Side-chain substitutions in an antibody Fv directed at PqqD

A surface that mixes charged side chains, exposed backbone and small nonpolar patches requires a binder to replace the hydrogen bonds of the water it displaces while also fitting closely. The site examined here, on the bacterial pyrroloquinoline quinone biosynthesis peptide chaperone PqqD, posed this problem. All structures and outcomes were computed, and none was confirmed by experiment.

Target sequence: MEISPVPNDGAAADPAATPRPTPPAVPPSGHPALSRHVRMRFDRTRERYVLLGPESVIVLNPTGADILGLCDGQRTVSDVAAELQGRYDRVVDDEVATFLARLVANRCVEIDDGP

Starting Fv: VH: QVQLQQSAAELARPGASVKMSCKASGYNFKHLTIHWVKQRPGQGLEWIGYIIISRGRAEYNQNFKDKTTLTADKSSSTAYMQLNSLTSEDSAVYYCARLPKASSVDYWGQGTLVTVSA VL: DIVLTQSPASLAVSLGQRATISCRASESVSLPSFNYLNWFQQTPGQPPKLLIYGASNLASGVPARFSGSGSGTDFSLNIHPMEEDDTAMYFCQQNLLKPYTFGGGTKLEIK

Predicted starting complex, target first:
Amino acid sequence: MEISPVPNDGAAADPAATPRPTPPAVPPSGHPALSRHVRMRFDRTRERYVLLGPESVIVLNPTGADILGLCDGQRTVSDVAAELQGRYDRVVDDEVATFLARLVANRCVEIDDGP
Amino acid sequence: QVQLQQSAAELARPGASVKMSCKASGYNFKHLTIHWVKQRPGQGLEWIGYIIISRGRAEYNQNFKDKTTLTADKSSSTAYMQLNSLTSEDSAVYYCARLPKASSVDYWGQGTLVTVSA
Amino acid sequence: DIVLTQSPASLAVSLGQRATISCRASESVSLPSFNYLNWFQQTPGQPPKLLIYGASNLASGVPARFSGSGSGTDFSLNIHPMEEDDTAMYFCQQNLLKPYTFGGGTKLEIK
């Protein structure tokens, strides 16, 4: 399974594709971190970073890996997006939020949204 | 301006436990993460794990999971590390530190020396 | 675990000359937009101090005579010109994948 935080450019929208269910939105003030039993590793066979859970492997695209590199439990979702906006020189708020929401739904990311 | 003040040196016998503290002050972060690092005399540095003080959530290097227990007291902004079943290999300086990823700033405590009897 | 191998283990450099320390990772510590490789300095009796973050970015308050380079698995720390205060231990560290790990250290001293 591969989860991408950015819309695919030339293949971002396949009109014949079945829409995926939209995961619940993540709060911008939430503090994302990898779930306790999930590890990010480089998979040499796929030449991609992957998330290894107890019963799952999720293949990351380059932007997904960059997002997770900043998910330290201290940065908010907004902080992650702002940092990447500086690195990419474009707005990425929705892409970051959508990616993290999918990983929360897959139990790969926990978001601690204190009061 | 951030300060991390660690508790005094510990002298302990093999098989005992010690608990050391790291009190944080002068910070304005909601969710302060405190890392713990071991340094044996004349040796390199080993990452033990971290704890998020506001949440009490700890993450461990697997090599230290059975040796250490990380806890926190939110009201006093203090992180604790307990070392169990001490051996001579536990004799080291233990640092607490704020070490954010991709950041230009770090803060370290002065270290707590643990000496396991001879 | 990502193993970081520093070389040399010990280095003596004449005042004013260039010191070069290398760090090789057993796996990539680079993501597309950032290298999660840091350099720390430790003088005797003191805690470590961040010098370089992200392979090549100077930490706050660090003089420009320190520089870092590299990506993927191969990284270098350069000190030029070497000054007396630079006598210390130097450690590389990766904070991309848990457990975070340090290199074995390089002792740098004035020749």

Residues were numbered sequentially along each chain, not by an antibody convention. In the starting model, which served as the first running best, heavy-chain Arg55 and Arg57 paired with target Asp112 and Glu110, respectively. The light chain lay against target Met40, Tyr49 and the helix carrying Asp66.

The first candidate carried arginine in place of heavy-chain Lys101 and glycine in place of light-chain Leu31. Its predicted engagement with the target faded sharply. The lysine had hydrogen-bonded to the backbone of target Gly69 and rested against Asp72, while the leucine had nestled among target Tyr49, Ala65 and Asp66. The variant could not be placed reliably, so lost nonpolar packing and a poorly fitting guanidinium group both remained possible causes.

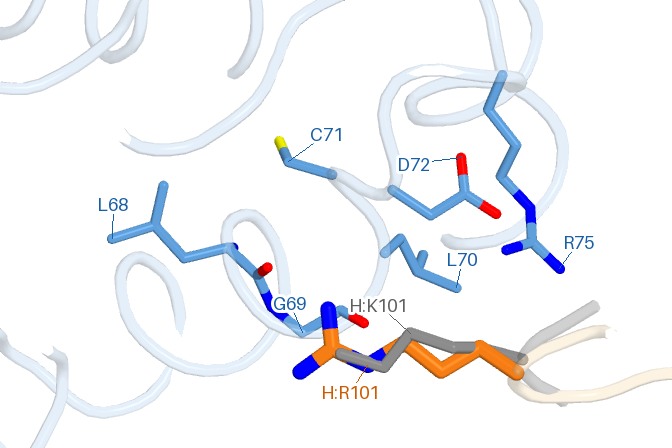
Arginine (orange) in place of heavy-chain Lys101 (gray) is overlaid on the earlier pose, with target Gly69, Asp72 and Arg75 in blue. Dashes in these pictures mark polar contacts in a single prediction; the text follows the consensus of the predictions, so the two can differ.

The second candidate had valine in place of heavy-chain Thr33 and phenylalanine in place of heavy-chain Ile52. With these in the binder, predicted affinity rose. Valine gave up threonine's hydrogen bonds to target Gln74 but stayed against it. Where isoleucine had only grazed target Gly73, the aromatic ring covered both Gly73 and Ala33. Heavy-chain His31 and Ser54 gained hydrogen bonds to target Asp112, while the light chain lost its backbone bonds to target Tyr49. Fuller nonpolar packing plausibly helped, although neither substitution was isolated. This became the running best.

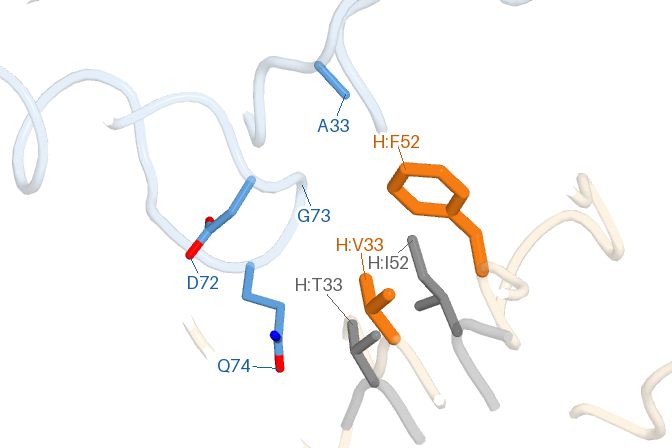
Valine and phenylalanine in place of heavy-chain Thr33 and Ile52 are shown with target Ala33, Gly73 and Gln74.

The third candidate combined tyrosine in place of heavy-chain Lys101 with tyrosine in place of light-chain Lys98. Taken together, they were predicted to disfavor binding strongly. The heavy-chain lysine had engaged target Gly69, Asp72 and Arg75, and the light-chain lysine had met target Arg39 and Arg41. No dependable complex emerged to show which change mattered.

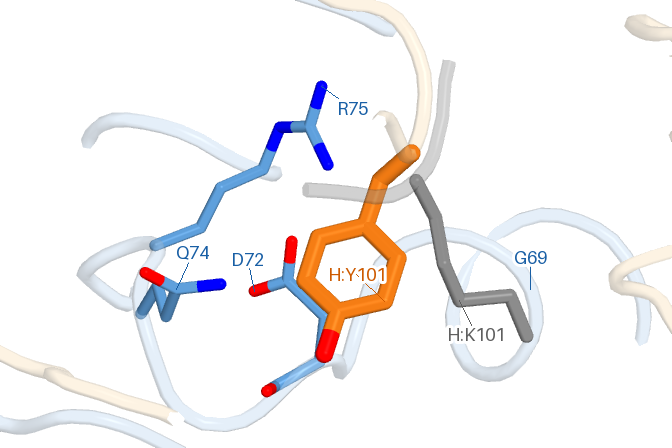
Tyrosine in place of heavy-chain Lys101 is overlaid on the earlier pose beside target Gly69, Asp72 and Arg75.

The fourth candidate introduced histidine in place of light-chain Asn95 and tyrosine in place of light-chain Lys98. What they produced was much weaker predicted binding. The lysine had lain along target Arg39, whereas the asparagine had made no consistent contact. The binding arrangement became uncertain, and contacts did not explain why, though a bulkier histidine might have disturbed the loop itself.

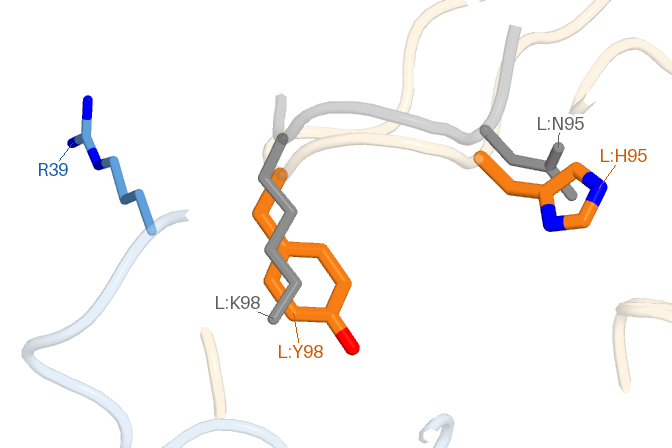
Histidine and tyrosine in place of light-chain Asn95 and Lys98 are shown with target Arg39.

The fifth candidate had proline in place of heavy-chain His31 and tyrosine in place of heavy-chain Lys101. In the calculation, the pair severely compromised binding. Proline lost the histidine's packing against target His31 and Asp112 and its hydrogen bond to the latter, although heavy-chain Leu32 now reached target His31. Tyrosine kept most of the lysine's contacts and added target Leu70, but lost a backbone bond to target Asp72. Removing a positive charge beside that carboxylate may also have been costly.

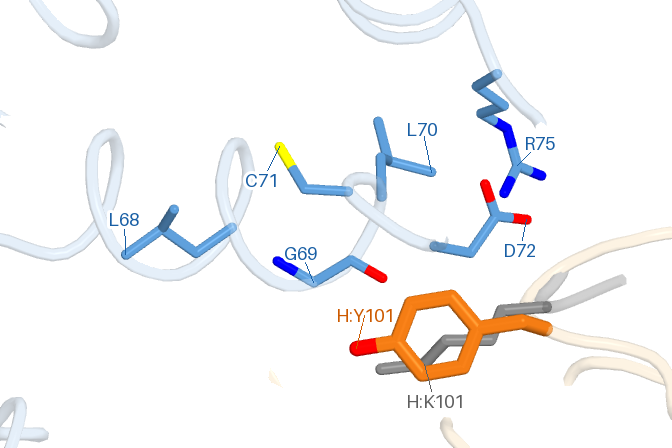
Tyrosine in place of heavy-chain Lys101 is shown with target Gly69, Leu70, Asp72 and Arg75.

In the sixth candidate, tyrosine in place of light-chain Phe34 and serine in place of light-chain Leu96 greatly diminished predicted affinity. The phenylalanine had leaned on target Arg87, and the leucine on target Met40 and Tyr49. No credible placement was found. A small, polar serine probably covered that hydrophobic patch poorly, but the tyrosine's added hydroxyl could also have contributed.

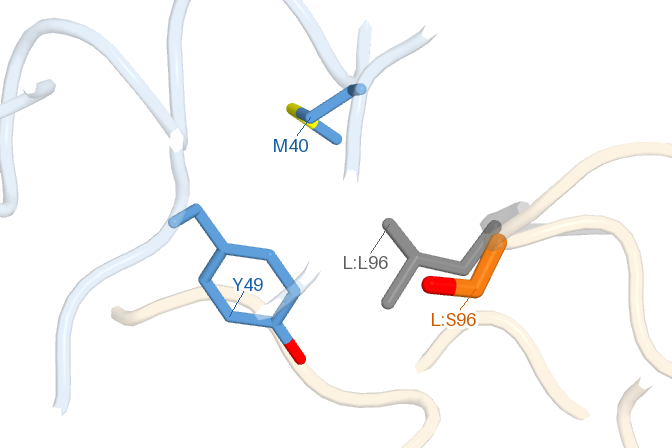
Serine in place of light-chain Leu96 is overlaid on the earlier pose beside target Met40 and Tyr49.

The seventh candidate carried tyrosine in place of heavy-chain Lys101 and serine in place of heavy-chain Ala102. Its modelled engagement dropped steeply. Both original residues had bonded to target Arg75 through backbone atoms, and the variant had no well-defined position. Every replacement of Lys101 had now fared badly despite differing partners, which implicated that position without isolating it.

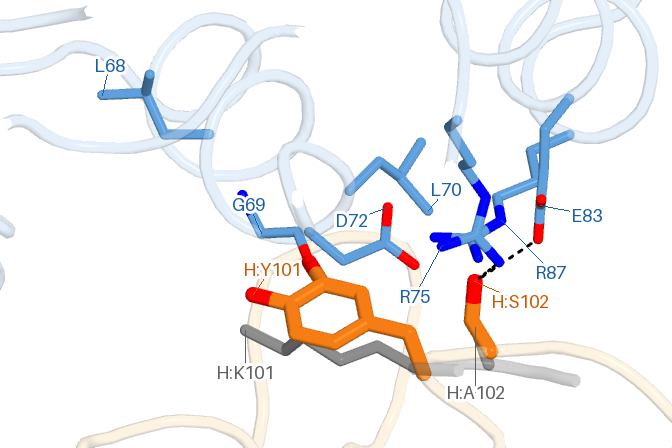
Tyrosine and serine in place of heavy-chain Lys101 and Ala102 are shown with target Gly69, Asp72 and Arg75.

The eighth candidate paired serine in place of heavy-chain Ala102 with phenylalanine in place of light-chain Tyr36. With these installed, predicted affinity roughly held. Serine preserved the backbone bond to target Arg75. Phenylalanine still packed against target Gly69 but lacked the hydroxyl to bond with its backbone. That bond was apparently dispensable or offset, perhaps by a restored one between light-chain Ser30 and target Tyr49. Neither substitution was carried forward.

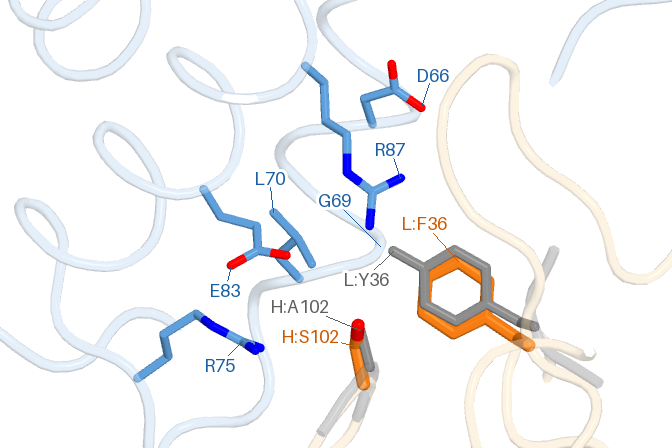
Serine in place of heavy-chain Ala102 and phenylalanine in place of light-chain Tyr36 are shown with target Gly69 and Arg75.

The ninth candidate had valine in place of heavy-chain Arg55 and proline in place of light-chain Leu97. Jointly, they were computed to disfavor binding heavily. The arginine had formed a salt bridge with target Asp112 and bonded to the backbone of Ile111, while the leucine had touched target Met40. Valine's side chain could supply neither polar interaction, and proline may have strained its loop, but there was no trustworthy structure to check.

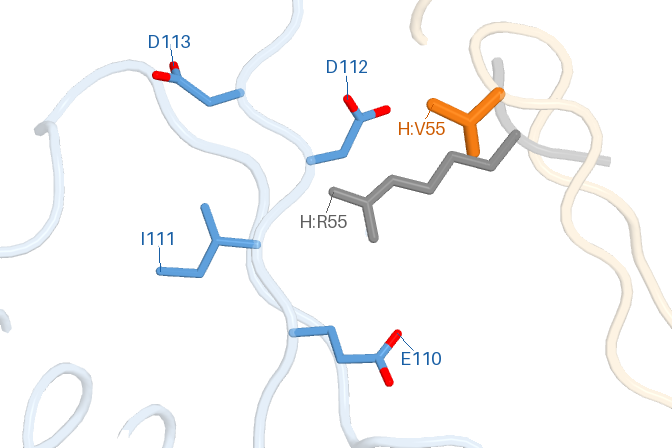
Valine in place of heavy-chain Arg55 is shown with target Glu110, Ile111 and Asp112.

The tenth candidate introduced aspartate in place of heavy-chain Ser54 and glutamine in place of light-chain Ser33. The result was far weaker predicted binding. The heavy-chain serine had hydrogen-bonded to target Asp112, and the light-chain serine to target Asp66 and Arg87. The new contacts could not be resolved, but repulsion between carboxylates and crowding by the longer glutamine were both plausible.

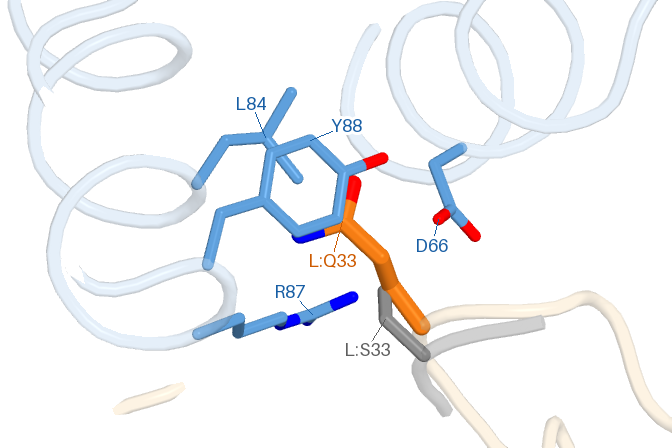
Glutamine in place of light-chain Ser33 is overlaid on the earlier pose beside target Asp66 and Arg87.

The eleventh candidate combined leucine in place of heavy-chain Ile53 with tyrosine in place of light-chain Lys98. According to the prediction, this boosted binding. Neither isoleucine nor leucine touched the target consistently, and tyrosine stayed against target Arg39 while losing the backbone bond to Arg41. Contacts therefore did not explain the gain, although removing a positive charge near those arginines might have helped. This became the running best, suggesting that the same tyrosine's earlier setbacks owed more to its partners.

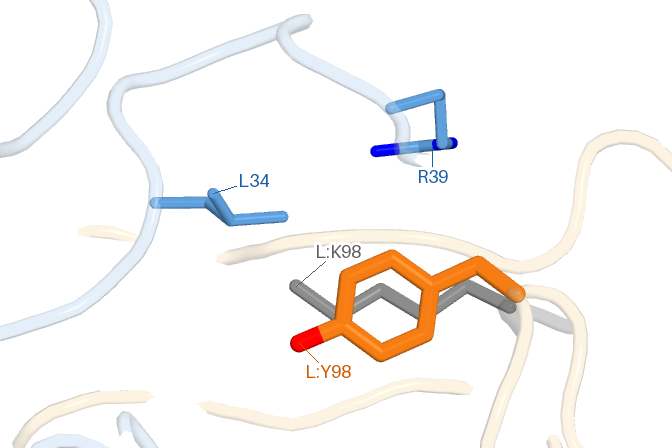
Tyrosine in place of light-chain Lys98 is shown with target Leu34 and Arg39.

In the twelfth candidate, phenylalanine in place of both light-chain Leu31 and light-chain Tyr98 sharply diminished computed affinity. The leucine had fitted among target Tyr49, Ala65 and Asp66, and the tyrosine against target Arg39. The variant found no convincing orientation. Alongside the earlier glycine result, this hinted that the leucine's niche suited a medium-sized side chain.

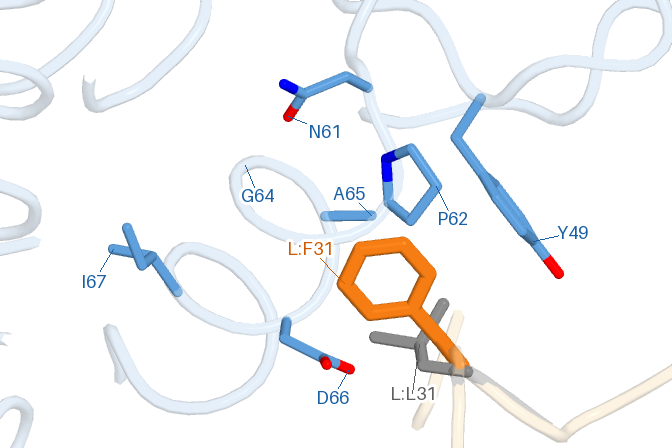
Phenylalanine in place of light-chain Leu31 is overlaid on the earlier pose beside target Tyr49, Ala65 and Asp66.

The thirteenth candidate carried proline in place of heavy-chain His31 and alanine in place of light-chain Ser33. Its predicted engagement intensified. The histidine had by then been resting on target His31 and Gly114, whereas proline met target His31 and Asp112. Alanine gave up serine's side-chain hydrogen bonds but held target Asp66 and Arg87 through packing and backbone bonds, so compact fit may have mattered more than the hydroxyl. Both substitutions entered the running best, casting further suspicion on the tyrosine that had earlier accompanied this proline.

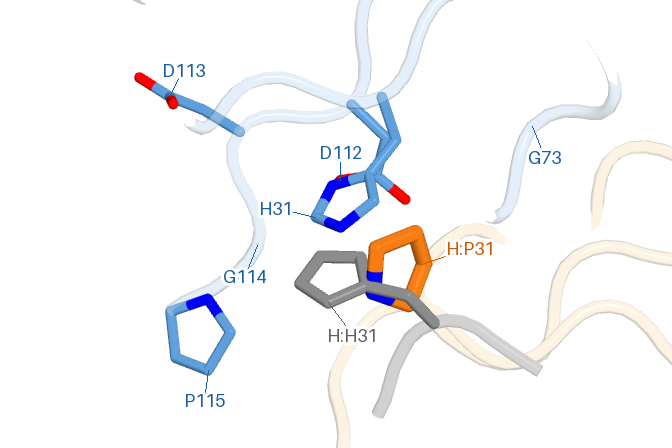
Proline in place of heavy-chain His31 is shown with target His31, Asp112 and Gly114.

The fourteenth candidate had threonine in place of heavy-chain Val33 and valine in place of heavy-chain Arg57. With these in the binder, predicted affinity fell steeply. Val33 had packed against target Gly73 and Gln74. Arg57 had paired with target Glu110, bonded to the backbone of Leu34 and lain along Ser35 and Arg36. No reliable complex was obtained, but since the starting design had accommodated the threonine, losing arginine seemed the likelier cause.

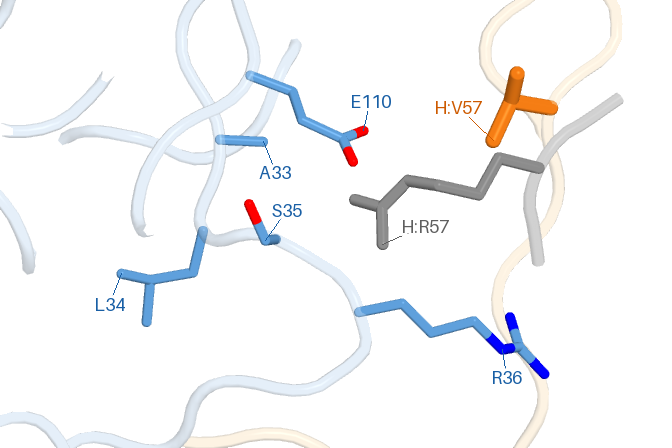
Valine in place of heavy-chain Arg57 is shown with target Leu34, Ser35, Arg36 and Glu110.

The fifteenth candidate paired glutamine in place of light-chain Phe34 with leucine in place of light-chain Tyr98. Together, they appeared about neutral for predicted binding. Glutamine gave up the ring's contact with target Leu70 and only brushed Asp66, Glu83 and Arg87. Leucine kept the packing against target Arg39 and the backbone bond to Arg41, which had reappeared in the running best. Neither position seemed to require an aromatic ring, and neither substitution was retained.

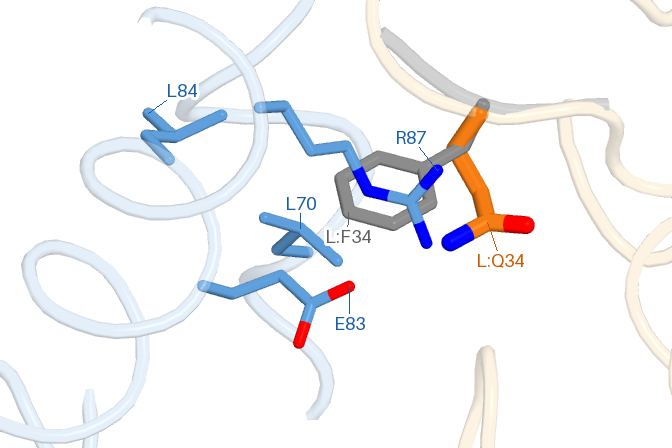
Glutamine in place of light-chain Phe34 is shown with target Leu70, Glu83 and Arg87.

The thirteenth candidate was the best overall and was predicted to bind far better than the start. It had acquired heavy-chain Pro31, Val33, Phe52 and Leu53, and light-chain Ala33 and Tyr98.

Final Fv: VH: QVQLQQSAAELARPGASVKMSCKASGYNFKPLVIHWVKQRPGQGLEWIGYIFLSRGRAEYNQNFKDKTTLTADKSSSTAYMQLNSLTSEDSAVYYCARLPKASSVDYWGQGTLVTVSA VL: DIVLTQSPASLAVSLGQRATISCRASESVSLPAFNYLNWFQQTPGQPPKLLIYGASNLASGVPARFSGSGSGTDFSLNIHPMEEDDTAMYFCQQNLLYPYTFGGGTKLEIK

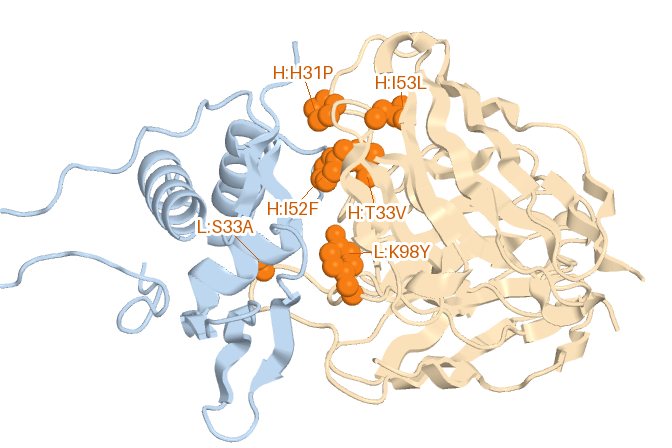
The whole final complex is shown with the target pale blue, the binder pale orange and side chains that differ from the start as orange spheres.

On the heavy chain, the predictions favored long cationic side chains facing the target's acids and exposed backbone: Arg55 and Arg57 at target Asp112 and Glu110, and Lys101 at target Gly69 and Asp72. Around these they favored a neutral hydrogen-bond donor at position 54, and nonpolar Pro31, Val33 and Phe52 over target His31, Ala33, Gly73 and Gln74. On the light chain, they favored leucines at positions 31 and 96 around target Tyr49 and Met40, a small residue at 33 beside target Asp66 and Arg87, and an uncharged side chain at 98 against target Arg39.

Because substitutions always came in pairs, each of these preferences remained an inference. Within that limit, the predictions argued against replacing heavy-chain Lys101, even with arginine, removing heavy-chain Arg55 or Arg57, or setting an acid beside target Asp112. They likewise disfavored glycine or phenylalanine at light-chain position 31, bulkier residues at light-chain 33 and 95, and a small polar residue at light-chain 96.